User: The target is the response regulatory domain of the sensor histidine kinase TodS from Pseudomonas putida: RVLIVEDNPDMRGFIKDCLSSDYQVYVAPDGAKALELMSNMPPDLLITDLMMPVMSGDMLVHQVRKKNELSHIPIMVLSAKSDAELRVKLLSESVQDFLLKPFSAHELRARVSNLV

The starting nanobody is: QVQLVESGGGSVQAGGSLRLSCAASGYTSSLRSMGWFRQAPGKEREGVAALATGFDDTYYADSVKGRFTVSLDNAKNTVYLQMNSLKPEDTALYYCAAGKIYTLRFYDREEFNYWGQGTQVTVSA

Predicted starting complex, target first:
């Protein structure tokens, strides 16, 4: 099961379409909704954007790592080139991979397969 | 719309204490971060202390760690800054700030949407 956290509906749909043939995919529009969903049904992989309304991805990663029942979940962060300093900080929160936007369906699938 | 009103500023001798209060009114259910910034004359506004309203996460500038404590009374929508062991270097205009997004970037003024008018803190040697 893969949870995708992305506020842009076009990007969210693209990522879901890329992964749905191989994985059970569910989605959330922000970090707060994502935490709510994970409390009920923890994923095998979390894919999150950084800049989102309500709760940003850096806060989401931090909260996931704080909860014992979620702290082991692999995390991939979708980042822009301009987020370089934030990427460094997130490595200390045990983020497994960063996927730079823009990315292809092939690159997304390859990186996801390395983490599951 | 959200309004922030600071109180509790004043003059104190070095080593003294002050407690700042910031009452939030209006559409306060949208507030996810609250905290304090300060600006000394001729300097840039800097983050002092902040918290996430729905979590236990806090931020303190290195210059105030161990001396200042930020806290929130959710029932009153009021954030406090307890300032102990005050130094002349703490002299500044202190601003209450609130933001609509849960983030760990409490130190970045661009993450905050609402600001108070400021309350002056003066620490004499």
């Amino acid at each position: 099961r893969v949870l995708i956290v992305e506020d842009n509906p076009d990007m969210r749909g693209f990522i879901k379409d890329c992964l749905s043939s191989d994985y059970q995919v569910y989605v959330a529009p922000d970090g707060a909704k994502a935490l709510e969903l994970m409390s009920n049904m923890p994923p095998d992989l979390l894919i999150t954007d950084l800049m989102m309304p309500v709760m940003s991805g850096d806060m989401l990663v931090h909260q996931v790592r704080k909860k014992n029942e979620l702290s082991h979940i692999p995390i991939m962060v979708l980042s822009a080139k301009s987020d370089a300093e934030l990427r460094v900080k997130l490595l200390s929160e045990s983020v497994q991979d960063f996927l730079l936007k823009p990315f292809s369906a092939h690159e997304l699938r390859a990186r996801v397969s390395n983490l599951v | 719309q959200v309004q922030l009103v600071e109180s509790g500023g004043g003059s104190v001798q070095a080593g003294g204490s002050l407690r700042l209060s910031c009452a939030a009114s209006g559409y306060t259910s949208s507030l996810r971060s609250m905290g304090w910034f300060r600006q000394a004359p001729g300097k840039e506004r800097e983050g002092v202390a902040a918290l996430a309203t729905g979590f236990d996460d806090t931020y303190y500038a290195d210059s105030v760690k161990g001396r200042f404590t930020v806290s929130l009374d959710n029932a009153k929508n009021t954030v406090y800054l307890q300032m102990n062991s005050l130094k002349p270097e703490d002299t500044a205009l202190y601003y209450c700030a609130a933001g609509k997004i849960y983030t760990l970037r409490f130190y970045d003024r661009e993450e905050f949407n609402y600001w108070g008018q400021g309350t002056q803190v003066t620490v004499s040697a």

Where do they meet?

Model: Every structure and binding outcome here is computed, not measured. The site spans the target's loop residues M51 and V54 to S56, and helical residues D58, M59, H62, Q63 and K66, with L86 and K89 nearby. The nanobody's CDR3 runs along the loop to D58, CDR2 meets M55 and the helix, and CDR1 touches V54. Numbering is sequential along each chain, not an antibody scheme.

User: What does R32S/R105I do to the nanobody?

Model: The modelled interaction gets much weaker, with no reliable placement on the target. In the starting design, R32 in CDR1 rests against the target's V54, while R105 in CDR3 touches M51 and forms a salt bridge with D58. Isoleucine cannot replace that charge, but either mutation could be responsible. The starting design remains the incumbent, the best so far.

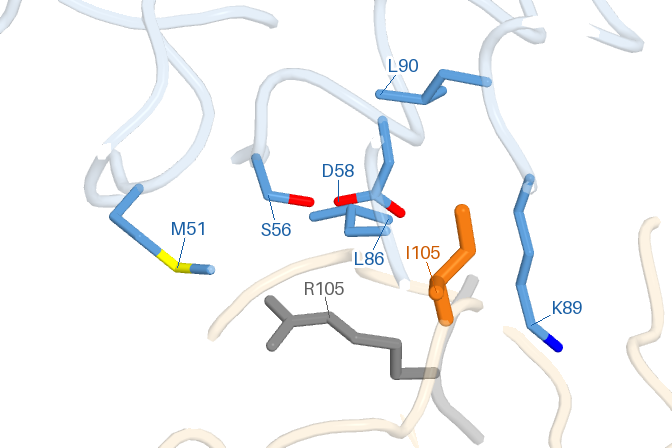
R105I is shown near the target's M51, D58 and L86, with the old side chain gray, the new one orange and target residues blue. These views use one predicted model apiece and draw its polar contacts as dashes; the discussion ignores those that don't recur across predictions.

User: What about F55L in CDR2?

Model: It is expected to hurt, so F55 stays. The phenylalanine ring lies against the target's M55, M59 and Q63, whereas leucine reaches only M59. The nanobody's Y59 gains contact with M59, but the D56 salt bridge to the target's K66 disappears, as do hydrogen bonds from D57 to H62 and T103 to D58. The broad ring may steady the surrounding interface.

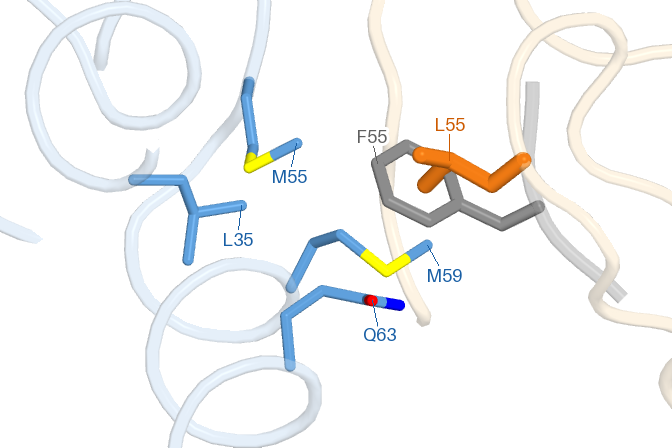
F55L is shown with the target's M55, M59 and Q63.

User: And D56Q/T103W?

Model: This pair is expected to hurt badly, leaving the binding arrangement uncertain, and is dropped. Glutamine removes the charge that pairs D56 with the target's K66. Tryptophan puts a bulky ring where the small hydroxyl of T103 bonds to the target's D58. Either could explain the loss.

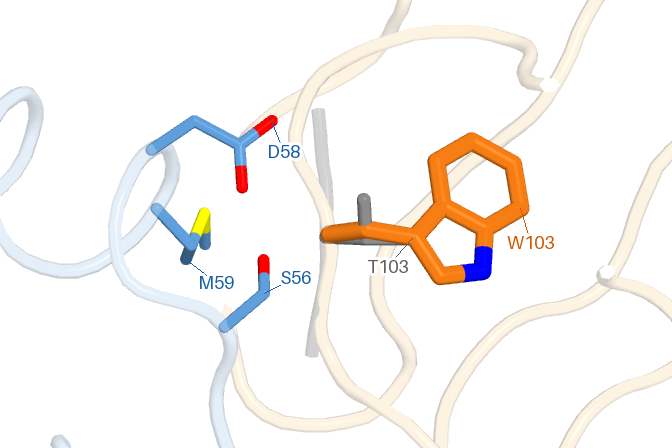
T103W is shown beside the target's S56, D58 and M59.

User: How does Y102W/L104I in CDR3 fare?

Model: The modelled interaction gets stronger, and this candidate becomes the incumbent. W102 keeps the tyrosine's backbone hydrogen bonds with the target's V54 and S56 and its contact with M55, and now also leans on V54. Like leucine, I104 sits against the target's D58, M59 and H62 and bonds to D58 through its backbone. The larger ring plausibly covers more nonpolar surface, though this candidate cannot separate the two mutations.

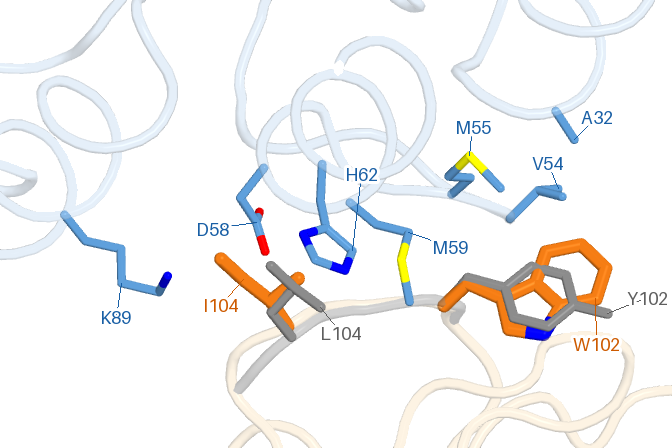
Y102W and L104I are shown with the target's V54, M55, D58, M59 and H62.

User: What happens with R32G/I101F?

Model: Predicted binding gets far weaker, with no dependable docking, so neither mutation is kept. Glycine removes the side chain that touches the target's V54, and phenylalanine replaces the compact I101 against the target's M55. Lost support, crowding or both may be at work.

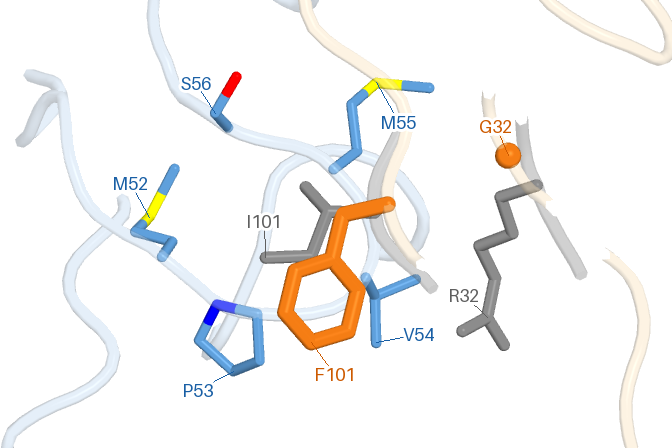
I101F and R32G are shown near the target's M52, V54 and M55.

User: And F106L in CDR3?

Model: It is expected to help, and joins Y102W/L104I in the incumbent. Neither phenylalanine nor leucine holds a steady contact with the target here, so the contacts do not explain the gain. An effect on the shape of CDR3 is one possibility.

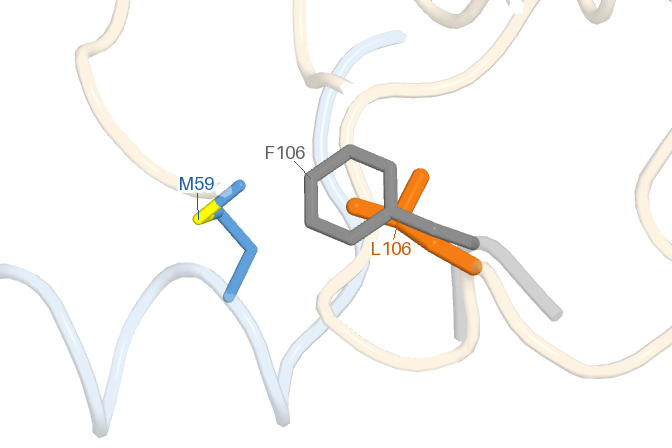
F106L is shown with the target's M59.

User: What comes of I104T/Y107F?

Model: The modelled interaction is essentially unchanged, and the incumbent stands. T104 keeps the isoleucine's contacts, adding a side-chain hydrogen bond to the target's D58 and a backbone one to K89. W102 also reaches the target's A32. However, F107 loses the tyrosine's contact with K89. Gains and losses may cancel, or each may matter little.

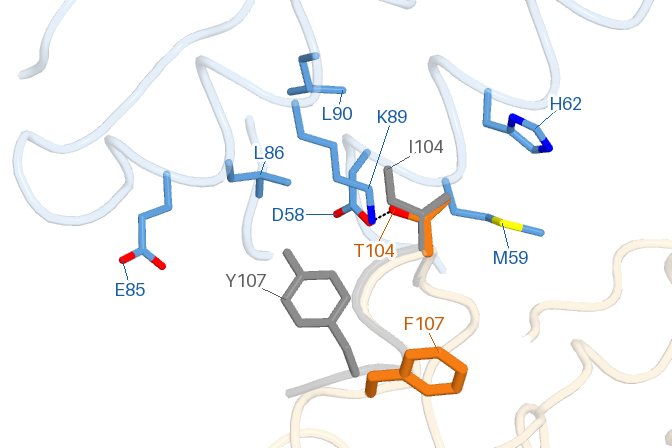
I104T and Y107F are shown with the target's D58, M59, H62 and K89.

User: What does D56Y do?

Model: It is expected to hurt a great deal, so D56 remains. The aspartate's salt bridge with the target's K66 gives way to a tyrosine with no lasting target contact, and the nanobody's Y107 loses touch with K89. This suggests that a negative charge suits the spot facing K66 better than a neutral ring.

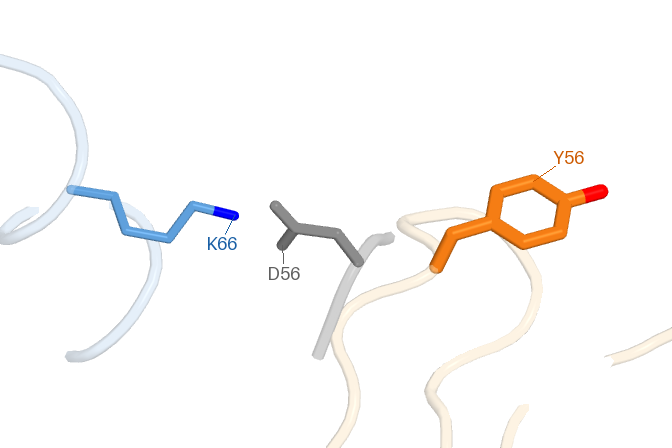
D56Y is shown beside the target's K66.

User: How about I101L/R105T?

Model: The modelled interaction gets much weaker, no trustworthy complex emerges, and the pair is discarded. In the incumbent, R105 lies along the target's M51 and L86, hydrogen bonds to S56 and pairs with D58. Threonine has neither that reach nor that charge. Leucine also shifts the branch point of the side chain facing the target's M55, so the blame cannot be assigned.

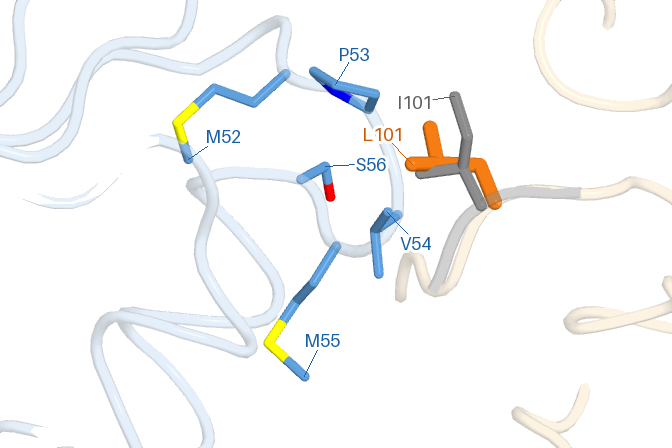
I101L is shown near the target's V54, M55 and S56.

User: And K100R in CDR3?

Model: It is expected to make little difference, and the incumbent keeps K100. Both side chains are long and positive, and both only graze the target's V54, which probably leaves little to gain or lose.

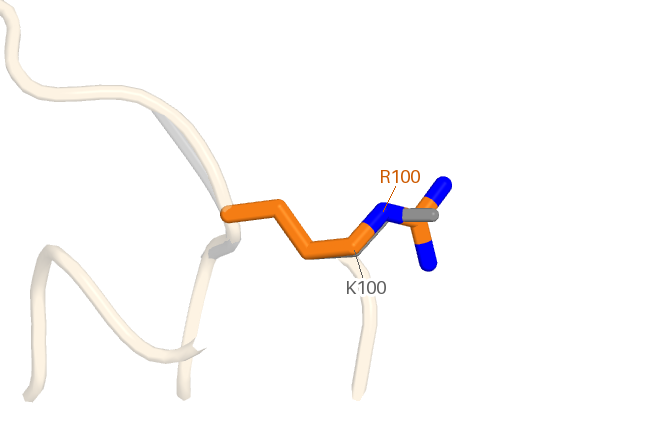
K100R is shown with no target residue close enough to be drawn.

User: What is the effect of W102F?

Model: The modelled interaction gets weaker, so tryptophan stays. Phenylalanine preserves the backbone bonds with the target's V54 and S56 and, like the incumbent's W102, touches M55 and M59. But it no longer rests against V54, and the neighbouring T103 loses a hydrogen bond to the target's S56. The larger indole ring seems to cover this hydrophobic patch better.

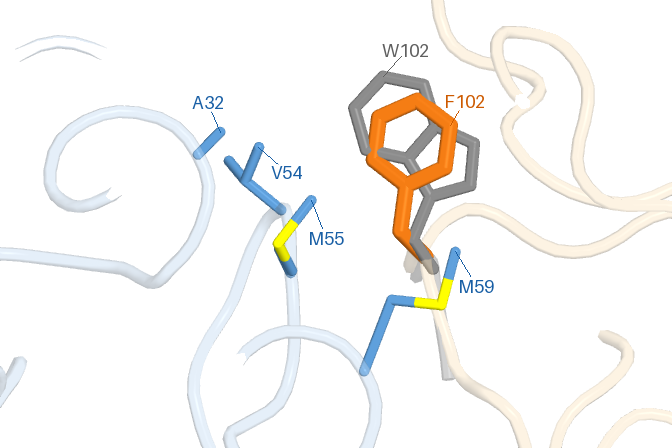
W102F is shown with the target's A32, V54, M55 and M59.

User: What about I104K?

Model: This mutation is expected to hurt severely and is set aside, with the nanobody's position left unresolved. Isoleucine nestles against the target's D58, M59 and H62. Lysine might seem a good partner for D58, but leucine, isoleucine and threonine, all seen in docked designs, are shorter and uncharged. The space probably cannot accommodate a long, charged chain.

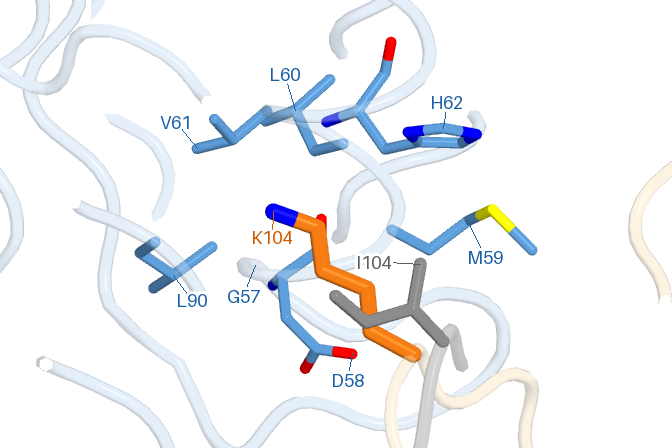
I104K is laid onto the incumbent's pose, with the target's D58, M59, H62 and L90.

User: And I101M?

Model: Here the modelled interaction gets far weaker, and I101 is retained. Methionine touches the target's S56 instead of M55. Both side chains are hydrophobic, so the compact, branched shape of isoleucine is probably what counts. That fits the candidates with phenylalanine or leucine here, although each carries another mutation.

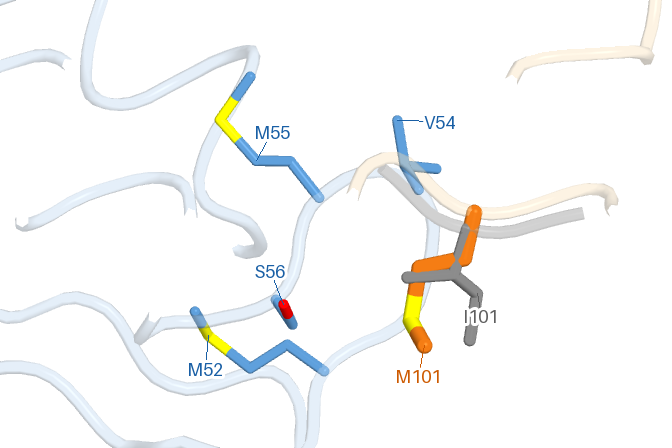
I101M is shown with the target's V54, M55 and S56.

User: How does T103I do?

Model: It is expected to hurt greatly, giving no convincing bound arrangement, so T103 stays. The incumbent's threonine hydrogen bonds to the target's S56 and D58. Isoleucine branches similarly but is larger and lacks the hydroxyl. A small polar group seems needed, consistent with the candidate containing T103W.

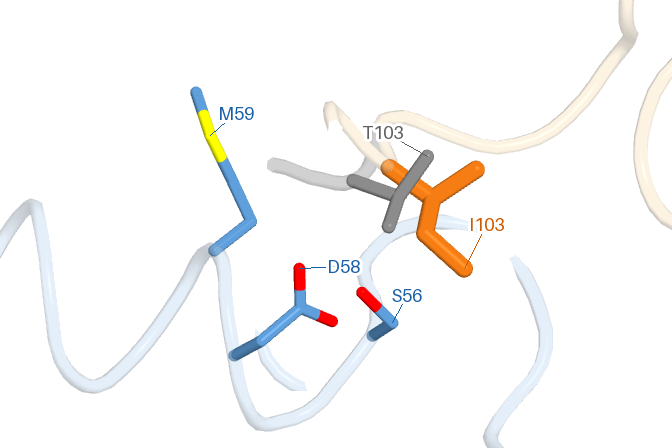
T103I is shown beside the target's S56, D58 and M59.

User: What follows from W102N?

Model: A much weaker modelled interaction, without a credible placement, so the incumbent holds. Asparagine could in principle make the same backbone bonds, but its small polar side chain cannot replace a ring spread over the target's V54, M55 and M59. Together with the milder loss from phenylalanine, this suggests that nonpolar coverage matters here.

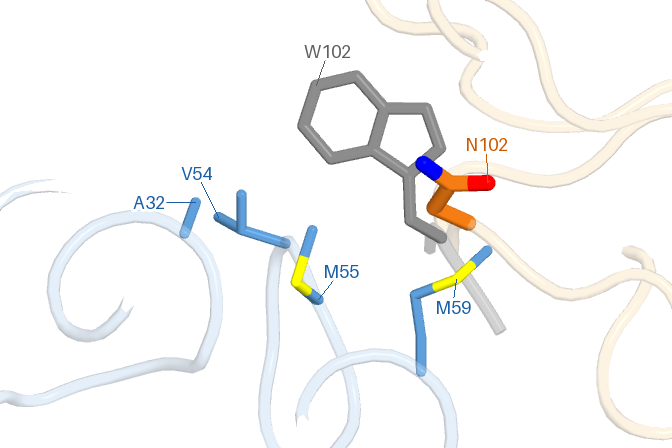
W102N is laid onto the incumbent's pose, with the target's V54, M55 and M59.

User: And R32Y?

Model: It is expected to hurt and is not carried forward. Tyrosine touches the target's V54 just as arginine does. Elsewhere, I104 gains contact with the target's K89, while Y107 loses it and T103 loses its bond to S56. The direct contact does not explain the result, but CDR3 may sit differently.

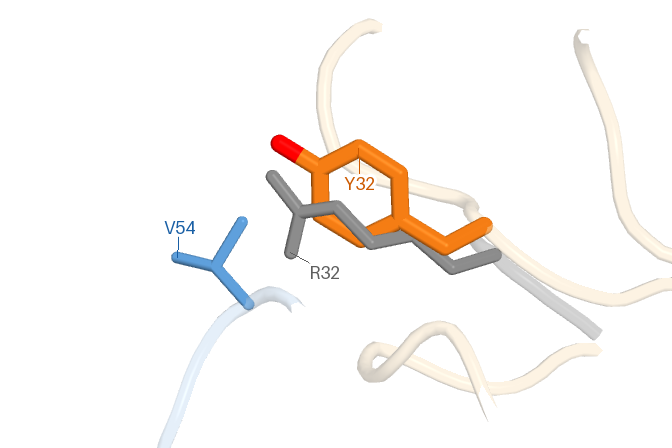
R32Y is shown with the target's V54.

User: Which design is best overall?

Model: The one carrying Y102W/L104I/F106L. Its modelled interaction is much stronger than the starting design's, although the predicted interface is only moderately confident. Its sequence is: QVQLVESGGGSVQAGGSLRLSCAASGYTSSLRSMGWFRQAPGKEREGVAALATGFDDTYYADSVKGRFTVSLDNAKNTVYLQMNSLKPEDTALYYCAAGKIWTIRLYDREEFNYWGQGTQVTVSA

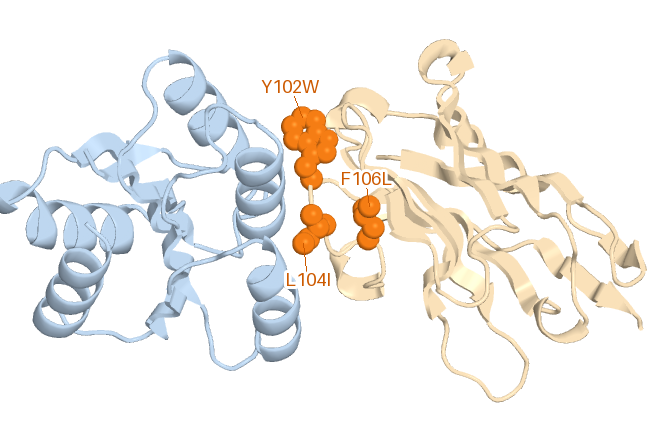
The whole final complex shows the target in pale blue and the nanobody in pale orange, with side chains that differ from the start as orange spheres.

User: What does this target want from a binder?

Model: The predictions favor a CDR3 that bonds backbone to backbone with the target's V54 and S56 while covering its nonpolar patch of V54, M55 and M59. On the nanobody, that means a large aromatic at 102, with tryptophan ahead of phenylalanine, isoleucine at 101, and a compact, uncharged residue at 104. The target's S56 and D58 suit the hydroxyl of T103 and apparently the long, positive R105, although R105 is only ever changed alongside other mutations.

In CDR2, they favor the F55 ring against the target's M55 and Q63, and acidic D56 facing K66, beside the untested D57. Arginine is preferred to tyrosine at the nanobody's position 32, and leucine to phenylalanine at 106, for reasons the contacts leave open. Position 100 takes lysine or arginine.

The changes to avoid, on these predictions, are reshaping 101, shrinking the ring at 102, putting hydrophobic bulk at 103, placing lysine at 104, and giving up the charges that meet the target's D58 and K66.